# Antibody Fv design against a TipAS domain

The target is a TipAS antibiotic-recognition domain-containing protein from Mycobacteriaceae.

Target sequence (residues carry no prefix): MLRLLRDGVAADDPETFAVLDDDLALQRKLWSPDKASYIALAEALQEPSDLRSHYDAQDPRLAGYLREAMLAYANTRMQ

Starting Fv (heavy chain H: and light chain L:, each numbered sequentially): VH: EVKLQESGAELVKPGASVKLSCKASGYTFTLYFMDWVKQRPGQGLEWIGNIFPFAGFINYNEKFKNKATLTVDTSSSTAYMQLSSLTSDDSAVYYCARAVFELVDKLRVRIDFWGQGTSVTVSS VL: DIVMTQSQKFMSTSVGDRVSITCKASQNIDNGLSWYQQKPGKSPKPLIYWASNRATGVPDRFTGSRSGTDFTLTISNVQSEDLADYFCEQTDTLEHTFGAGTKLELK

Predicted structure:
Amino acid sequence: MLRLLRDGVAADDPETFAVLDDDLALQRKLWSPDKASYIALAEALQEPSDLRSHYDAQDPRLAGYLREAMLAYANTRMQ
Amino acid sequence: EVKLQESGAELVKPGASVKLSCKASGYTFTLYFMDWVKQRPGQGLEWIGNIFPFAGFINYNEKFKNKATLTVDTSSSTAYMQLSSLTSDDSAVYYCARAVFELVDKLRVRIDFWGQGTSVTVSS
Amino acid sequence: DIVMTQSQKFMSTSVGDRVSITCKASQNIDNGLSWYQQKPGKSPKPLIYWASNRATGVPDRFTGSRSGTDFTLTISNVQSEDLADYFCEQTDTLEHTFGAGTKLELK
Repeated sequence: MLRLLRDGVAADDPETFAVLDDDLALQRKLWSPDKASYIALAEALQEPSDLRSHYDAQDPRLAGYLREAMLAYANTRMQ
Repeated sequence: EVKLQESGAELVKPGASVKLSCKASGYTFTLYFMDWVKQRPGQGLEWIGNIFPFAGFINYNEKFKNKATLTVDTSSSTAYMQLSSLTSDDSAVYYCARAVFELVDKLRVRIDFWGQGTSVTVSS
Repeated sequence: DIVMTQSQKFMSTSVGDRVSITCKASQNIDNGLSWYQQKPGKSPKPLIYWASNRATGVPDRFTGSRSGTDFTLTISNVQSEDLADYFCEQTDTLEHTFGAGTKLELK
């Protein structure tokens, strides 16, 4: 995801969706996200937390980029 | 500083129920799984289940689905496990444990912090 | 159900030795395996996650490895404080499973 951000790939690009396809397949080994819960998770990652700090340390734009990608993915690929 | 403070030791009679608590502090409670683990005296670890407070998603070990009930109170950052219809086989130490998972690029689940354990003794 | 088998219940060793503790999965679990150390009367402590990554504060003498469904925790230059119970856990599925544990003892 970070590489796509730095390469200027749009958040709703097929390349970001391919990364999220793989990520979501792995998440389903842990819990069963639906469209609403996936969107809520994308929004929760914007709040101050250890997890948010992890993304901010890599690139200050990454958490926002991830949110946009997850929202676009949920609205086009999930029920 | 991450802390998991479990409730105190319980001495209970067969057939009763008990509700154990695990108060979390020092991290964003809703964004981590809370696992519950049983350990009988001198025995190994048994995974009971976990709860993802963010979504209220709960997984049970099939062996425990009719024994344990997992809940959370997000306003107090507290996880609960109720054990029902207690028998001598339920006498054990019960741990709560925080499990982290990372989104994208490093999706891995692991317990990274354990509570001190709660001893439950079932005796007539 | 995924069964995690630690075939050795007890292992005897001496300070300074190299010891390997094994854990076998009943099916492919990728690298979804963790190791924990538990000393008498204490909570378990994370050692290794994702088959080979050391948890924070774990000495370099602890290493994890995988060959297919066979997982190994290796302790080089065993110290007296390493005498404990060791458990593996698979986390590749919704329902997690622990191995039965291996107790490391002094000869």

All structures and binding outcomes here are predictions from computed models, not measurements.

## H:L103F

H:L103, in CDR-H3, lies against L41 and L45 of the target and makes a backbone hydrogen bond to Y55. With phenylalanine in its place, predicted affinity is much higher, and the variant becomes the incumbent, the design on which later mutations are made.

H:F103 keeps the leucine's contacts and also reaches Q27 and M70, while the neighboring H:E102 settles against H54. In this background, the larger ring probably fills a mostly hydrophobic pocket more completely without disturbing the backbone bond.

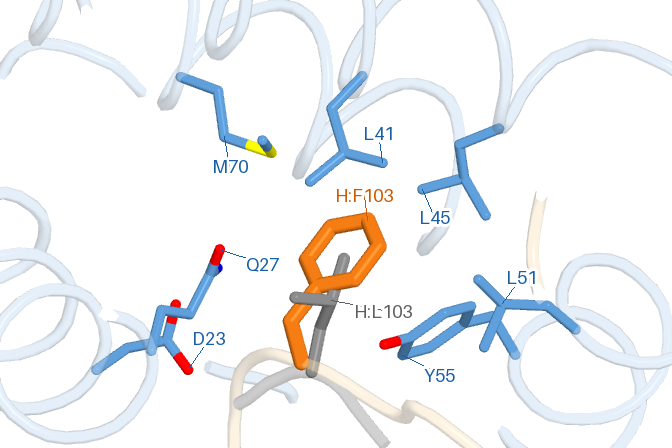
H:L103F with target residues including Q27, L41, L45, Y55 and M70, showing the old side chain in gray, the new one in orange and the target's residues in blue. Only one of the repeated predictions is pictured each time, with dashes for its possible hydrogen bonds; the text counts only contacts that most of the models share.

## H:G26A/H:E102F

H:G26 in CDR-H1 only grazes D50, and H:E102 in CDR-H3 rests on L51 and H54. The pair comes out ahead in the prediction and is carried forward.

H:A26 has no stable contact with the target, whereas H:F102 covers the same residues as the glutamate did. Nearby, H:V104 gains L20, H:L107 gains L30, and H:D105 forms a hydrogen bond to H54. A phenyl ring plausibly suits a leucine and histidine surface better than a carboxylate, which is costly to remove from water, although neither mutation is tested alone.

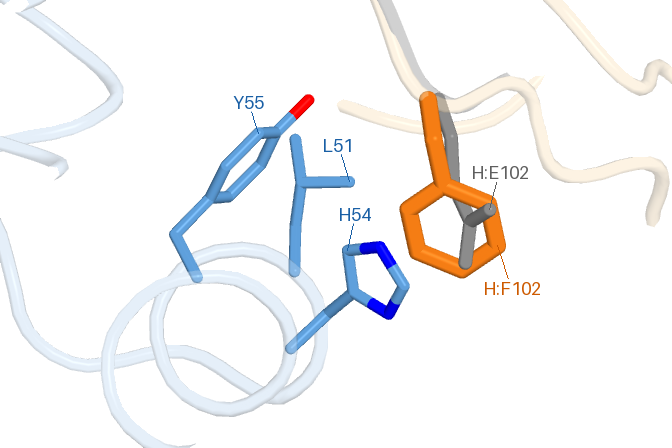
H:E102F with target residues L51, H54 and Y55.

## H:F33V/H:F103Y

H:F33 in CDR-H1 sits on L30 and W31. H:F103 contacts Q27, L41, L45 and M70, with its backbone bonded to Y55. Predicted affinity is far lower for this variant, and the incumbent stands.

H:V33 still touches L30 but no longer reaches W31, and H:Y103 trades M70 for L51. H:V104 also loses its packing on L20 and D23, and H:L107 leaves L30. Both a shortened side chain at H:33 and an added hydroxyl at H:103 could contribute, and this variant alone cannot separate them.

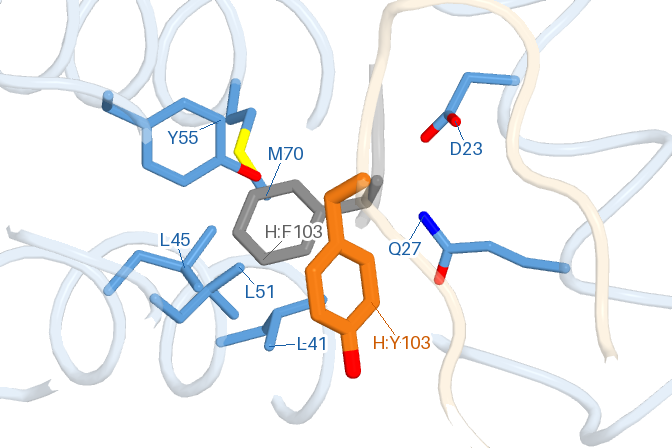
H:F103Y with target residues including L41, L45, L51, Y55 and M70.

## H:F103Y

Here the tyrosine is introduced alone, replacing the ring that lies among Q27, L41, L45 and M70. It is predicted to be deleterious and is not kept.

H:Y103 holds Q27, L41, L45 and the backbone bond to Y55, but loses M70. Elsewhere, H:Y32 picks up L51. The hydroxyl finds no hydrogen-bond partner on the target, so it is probably a liability in these nonpolar surroundings. The drop is smaller than in the preceding variant, which implies that H:F33V carries a cost of its own there.

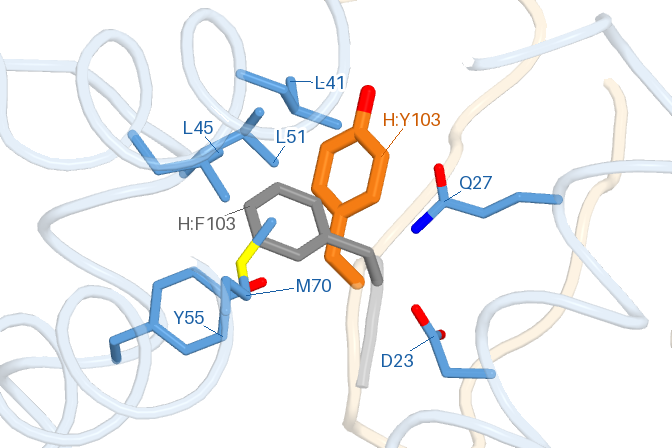
H:F103Y with target residues including Q27, L41, L45, Y55 and M70.

## H:F33E/H:D105S

H:F33 covers L30 and W31, while H:D105 in CDR-H3 hydrogen-bonds to H54. Together, the mutations fall well behind the incumbent in the prediction.

H:E33 scarcely meets L30, and H:S105 gives up the bond to H54 for marginal contact with D23 and L26. The surrounding contacts rearrange: H:L31 moves from L51 to A44, H:F54 leaves A44, and H:F103 loses L45 while gaining D23. Placing a charge beside a hydrophobic patch is a likely cause, but the lost hydrogen bond may share the blame.

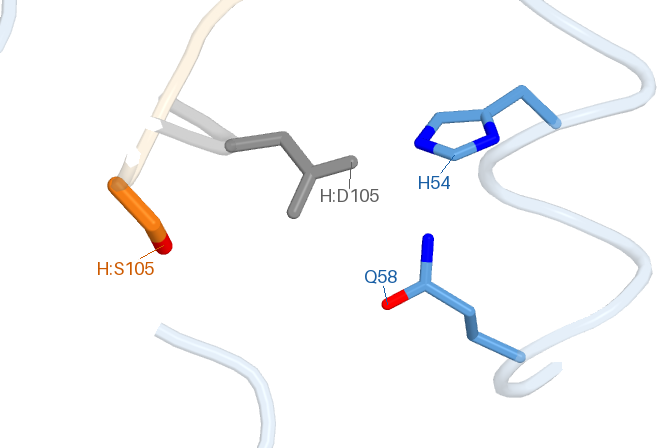
H:D105S with target residues H54 and Q58.

## H:F33D/H:R98E

This variant changes H:F33, the ring on L30 and W31, together with H:R98, which forms a salt bridge with D50 from the base of CDR-H3. Predicted affinity falls sharply, and both mutations are discarded.

Neither acidic residue keeps a lasting contact with the target. The hydrogen bond from H:N59 to the L30 backbone disappears, as does the contact between H:F103 and M70. Aspartate offers little surface for hydrophobic packing, and glutamate at H:98 would be expected to repel D50. Either could account for much of the loss.

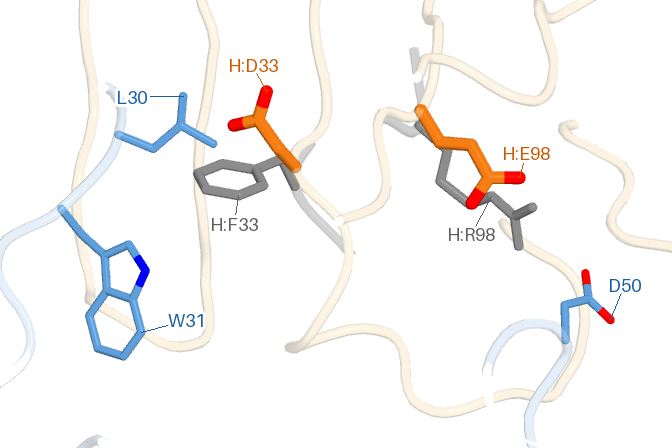
H:F33D/H:R98E with target residues L30, W31 and D50.

## H:N59L/H:L107F

H:N59 in CDR-H2 hydrogen-bonds to the backbone of L30, and H:L107 in CDR-H3 lies along L26, Q27 and L30. The combination is predicted to be strongly deleterious, leaving the incumbent in place.

Both new side chains are disengaged from the target, and H:F54 and H:V104 lose W31 and L20, respectively. A leucine side chain cannot replace the amide's hydrogen bond, and phenylalanine may be too bulky to lie along this helix. Their separate effects are unknown, but added hydrophobicity does not by itself produce packing.

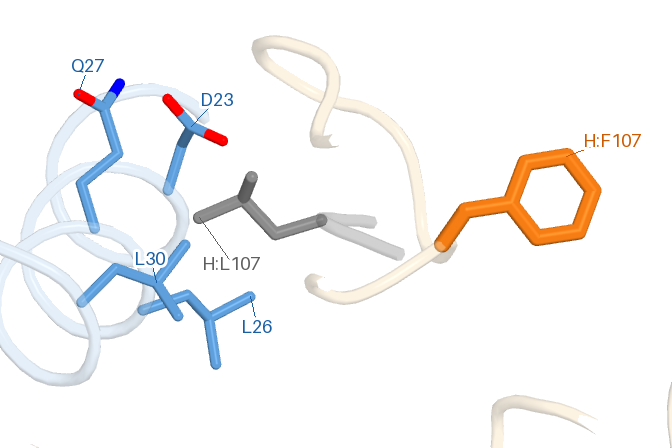
H:L107F with target residues D23, L26, Q27 and L30.

## H:F33L/L:T93I

H:F33 contacts both L30 and W31, whereas L:T93 in CDR-L3 just brushes K29. The variant comes out behind in the prediction and is dropped.

H:L33 retains only a faint contact with L30, and L:I93 makes no persistent contact. H:F57 shifts from S32 to L30 and H:D105 bonds to the M1 backbone, but H:F103 loses L45 and H:V104 loses L20. As with valine, an aliphatic side chain at H:33 seems unable to reach W31, although the light-chain mutation may also matter.

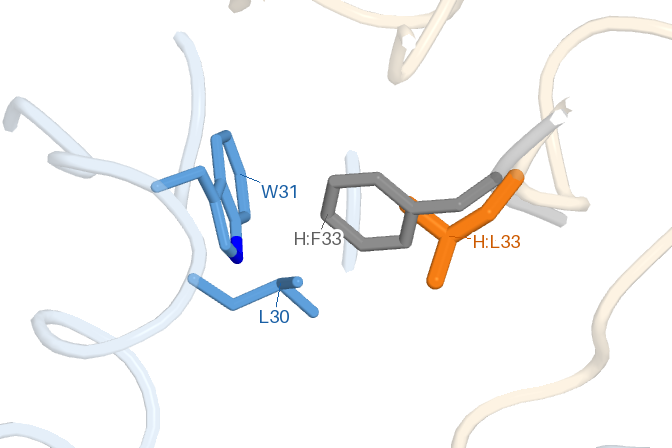
H:F33L with target residues L30 and W31.

## H:F102W

H:F102 spans L51 and H54. With tryptophan at this position, predicted affinity is lower, so the phenylalanine stays.

H:W102 touches H54 but not L51, and H:V104 comes away from L20. The larger indole probably cannot sit as the phenyl ring does, which suggests that shape matters here as well as aromatic character.

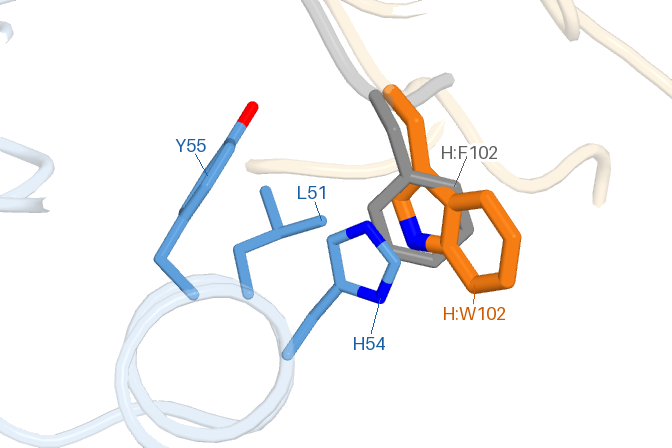
H:F102W with target residues L51, H54 and Y55.

## H:F52M/H:D105G

H:F52 in CDR-H2 rests against W31, and H:D105 supplies the hydrogen bond to H54. The prediction puts this pair far behind the incumbent, and it is not retained.

The Fv shifts on the target. H:M52 still meets W31, but H:G105 only skims D23, and H:F33 loses both L30 and W31. CDR-H1 finds other partners, with H:T28 bonding to E47 and H:L31 moving from L51 to A40 and A44. Losing a rigid ring beside W31, or exchanging a polar anchor for a flexible glycine, could each unsettle the original pose.

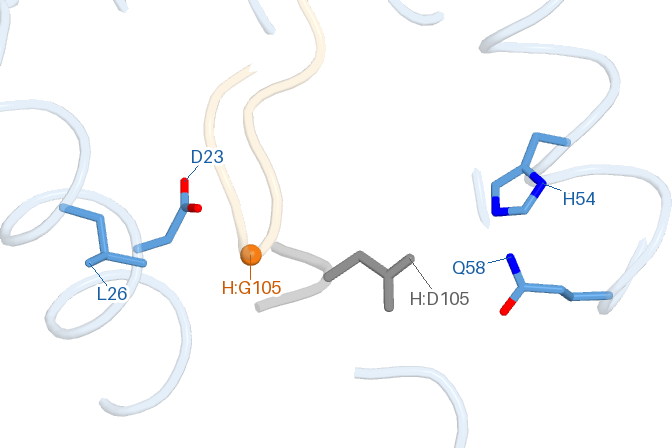
H:D105G with target residues D23, L26, H54 and Q58.

## H:L31D/H:F33W

Both mutations lie in CDR-H1, where H:L31 touches L51 and H:F33 covers L30 and W31. They are predicted to be beneficial together, and this variant takes over as the incumbent.

H:D31 stays against L51 and adds hydrogen bonds to the backbone of D50 and L51. H:T28 now packs against D50 and hydrogen-bonds to it, while H:W33 preserves the contacts with L30 and W31. Some packing is given up, including H:F54 on W31, H:F57 on S32 and H:F103 on L45.

The aspartate probably accepts hydrogen bonds from exposed backbone amides near the start of a target helix, a favorable setting for a carboxylate. Tryptophan supplies the broad aromatic face that the other replacements at H:33 lack. The gain cannot be assigned to either mutation alone.

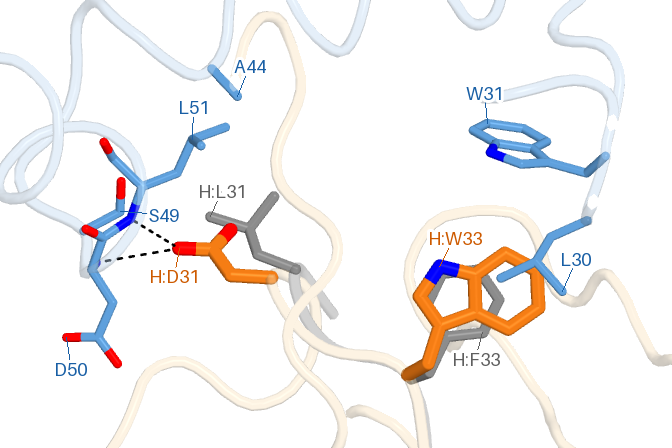
H:L31D/H:F33W with target residues including L30, W31, D50 and L51.

## H:F103L

In the current incumbent, H:F103 contacts Q27, W31, P33, Y38 and L41, and keeps its backbone bond to Y55. Restoring the original leucine is predicted to be neutral, and the incumbent keeps its phenylalanine.

H:L103 packs against Q27, L41 and M70 with the backbone bond intact. It thus reaches Q27 and M70, which the starting leucine did not. The large early advantage of phenylalanine appears to depend on the background, perhaps because the intervening mutations seat the loop so that either nonpolar side chain fits.

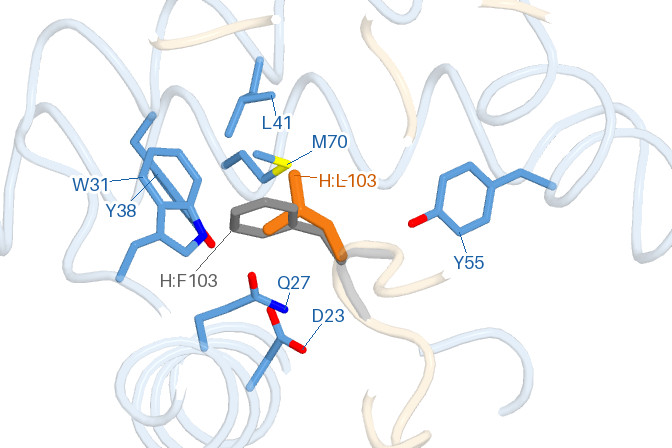
H:F103L with target residues including Q27, W31, Y38, L41, Y55 and M70.

## H:F54L

H:F54 in CDR-H2 lies over A40 and L41. Changing it to leucine makes predicted affinity much lower, and the mutation is rejected.

H:L54 touches the same residues, so its own contacts do not explain the size of the drop. Elsewhere, H:T28 loses its bond to the D50 backbone, H:F103 trades W31 for M70, and H:V104 leaves M1, while H:L107 gains Q27 and L30. The flat ring may cover this helix better and help position the other loops.

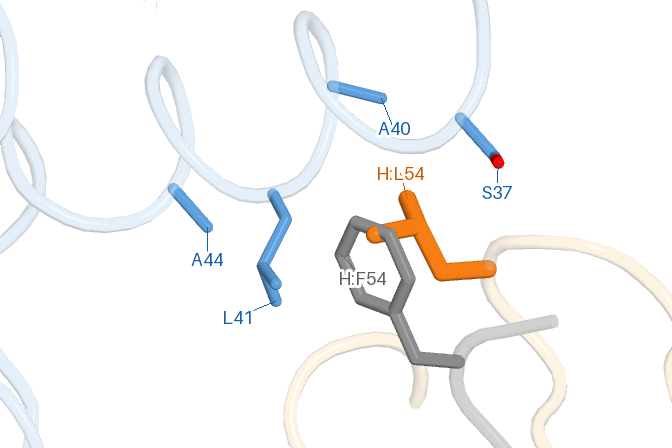
H:F54L with target residues S37, A40, L41 and A44.

## H:N59D

H:N59 hydrogen-bonds to the backbone of L30. Aspartate, almost identical in shape, is predicted to be highly deleterious, so the asparagine remains.

H:D59 does not hold on to the target, and the pose changes. H:W33 loses L30, H:A55 loses W31, and H:Y32 loses its bond to D50, while H:F101 moves onto W31 and L41. The asparagine most likely donates a hydrogen bond to the L30 carbonyl. Neither aspartate nor the leucine tried earlier can do so, and both variants lose the contact.

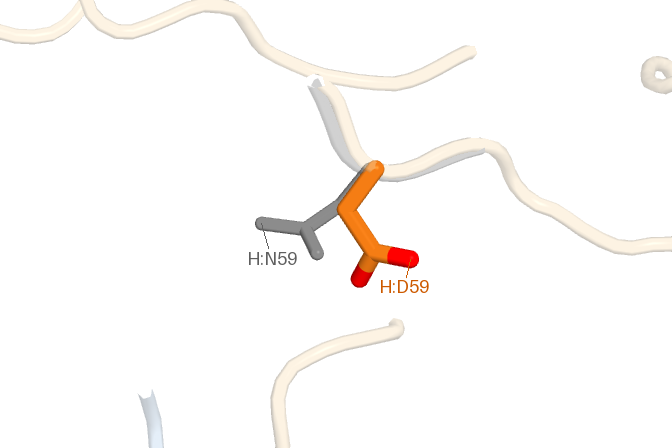
H:N59D with the old binder laid onto the new pose, and no target residue near enough to be drawn.

## H:Y27A/H:F101S

H:Y27 in CDR-H1 has only a glancing contact with D50, while H:F101 in CDR-H3 packs against L26, Q27 and L30. This variant finishes far behind in the prediction and is set aside.

The model yields no reliable binding pose, so new contacts cannot be described. Serine would remove a large hydrophobic surface from the center of the interface, and alanine might deprive CDR-H1 of internal support. Both explanations remain tentative.

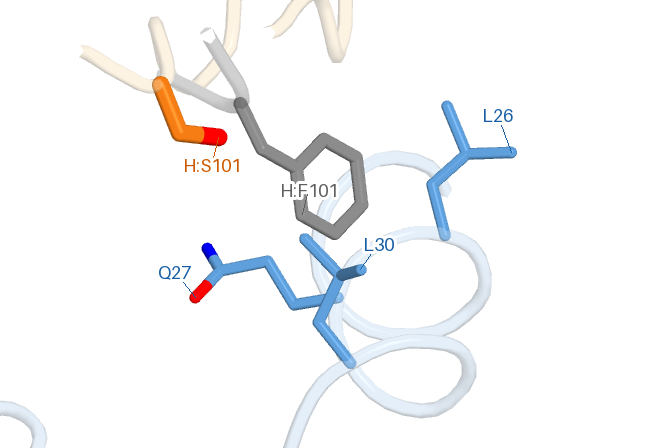
H:F101S with target residues L26, Q27 and L30.

## H:Y27P

H:Y27, at the fringe of the interface near D50, is replaced on its own by proline. Predicted affinity is much lower, and the incumbent is unchanged.

H:P27 forms no settled contact with the target. Its neighbor H:T28 loses its hydrogen bonds to D50, and H:N59 loses its bond to L30, although H:F103 and H:L107 gain some packing. Since the tyrosine hardly touches the target, it probably acts by shaping CDR-H1. Removing its ring and constraining the backbone could both distort that loop.

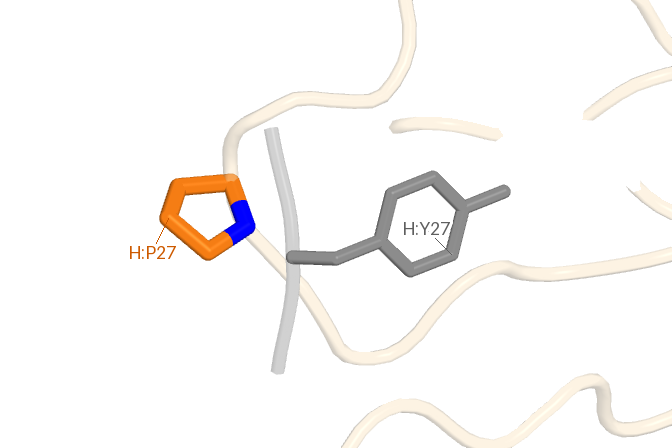
H:Y27P with the old binder laid onto the new pose, and no target residue within drawing range.

## Final design

The best design overall is the incumbent established by H:L31D/H:F33W. It differs from the start by H:G26A/H:L31D/H:F33W/H:E102F/H:L103F. Its predicted affinity is far higher than that of the starting Fv, and its interface is modeled with confidence.

Final sequence: VH: EVKLQESGAELVKPGASVKLSCKASAYTFTDYWMDWVKQRPGQGLEWIGNIFPFAGFINYNEKFKNKATLTVDTSSSTAYMQLSSLTSDDSAVYYCARAVFFFVDKLRVRIDFWGQGTSVTVSS VL: DIVMTQSQKFMSTSVGDRVSITCKASQNIDNGLSWYQQKPGKSPKPLIYWASNRATGVPDRFTGSRSGTDFTLTISNVQSEDLADYFCEQTDTLEHTFGAGTKLELK

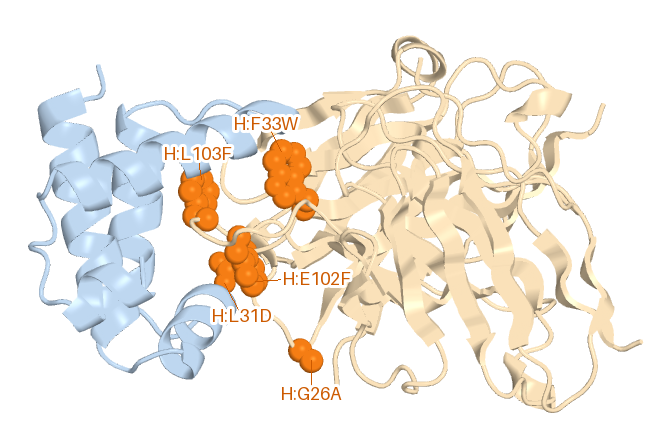
The whole final complex, with the target in pale blue, the binder in pale orange and the side chains that differ from the start as orange spheres.

## What the predictions favor for this target

The predictions favor aromatic coverage of the target's hydrophobic surface, mostly by the heavy chain. Around L30 and W31, this comes from H:W33, H:F52, H:F57 and H:F101. Every variant with a smaller or acidic residue at H:33 falls behind, though each includes another mutation. Phenylalanine is preferred to leucine at H:54, over A40 and L41, and to tryptophan at H:102, against L51 and H54. The pocket by Q27 and L41 favors a nonpolar residue at H:103, with phenylalanine and leucine comparable in the final background and tyrosine disfavored where tested.

Polar anchors surround this packing. The models favor asparagine at H:59 for the L30 backbone, and the best design uses H:T28, H:D31 and H:Y32 to engage D50 and L51. Backbone hydrogen bonds from H:F103 to Y55 and from H:V104 to D23 secure CDR-H3, while L:D92 forms a salt bridge with K29.

On these predictions, the changes to avoid are placing charge against L30 and W31, removing the hydrogen-bond donor at H:59, and shrinking the aromatic residues at H:33 and H:54. H:Y27 is also best retained, since a residue with little direct contact may still hold a binding loop in shape.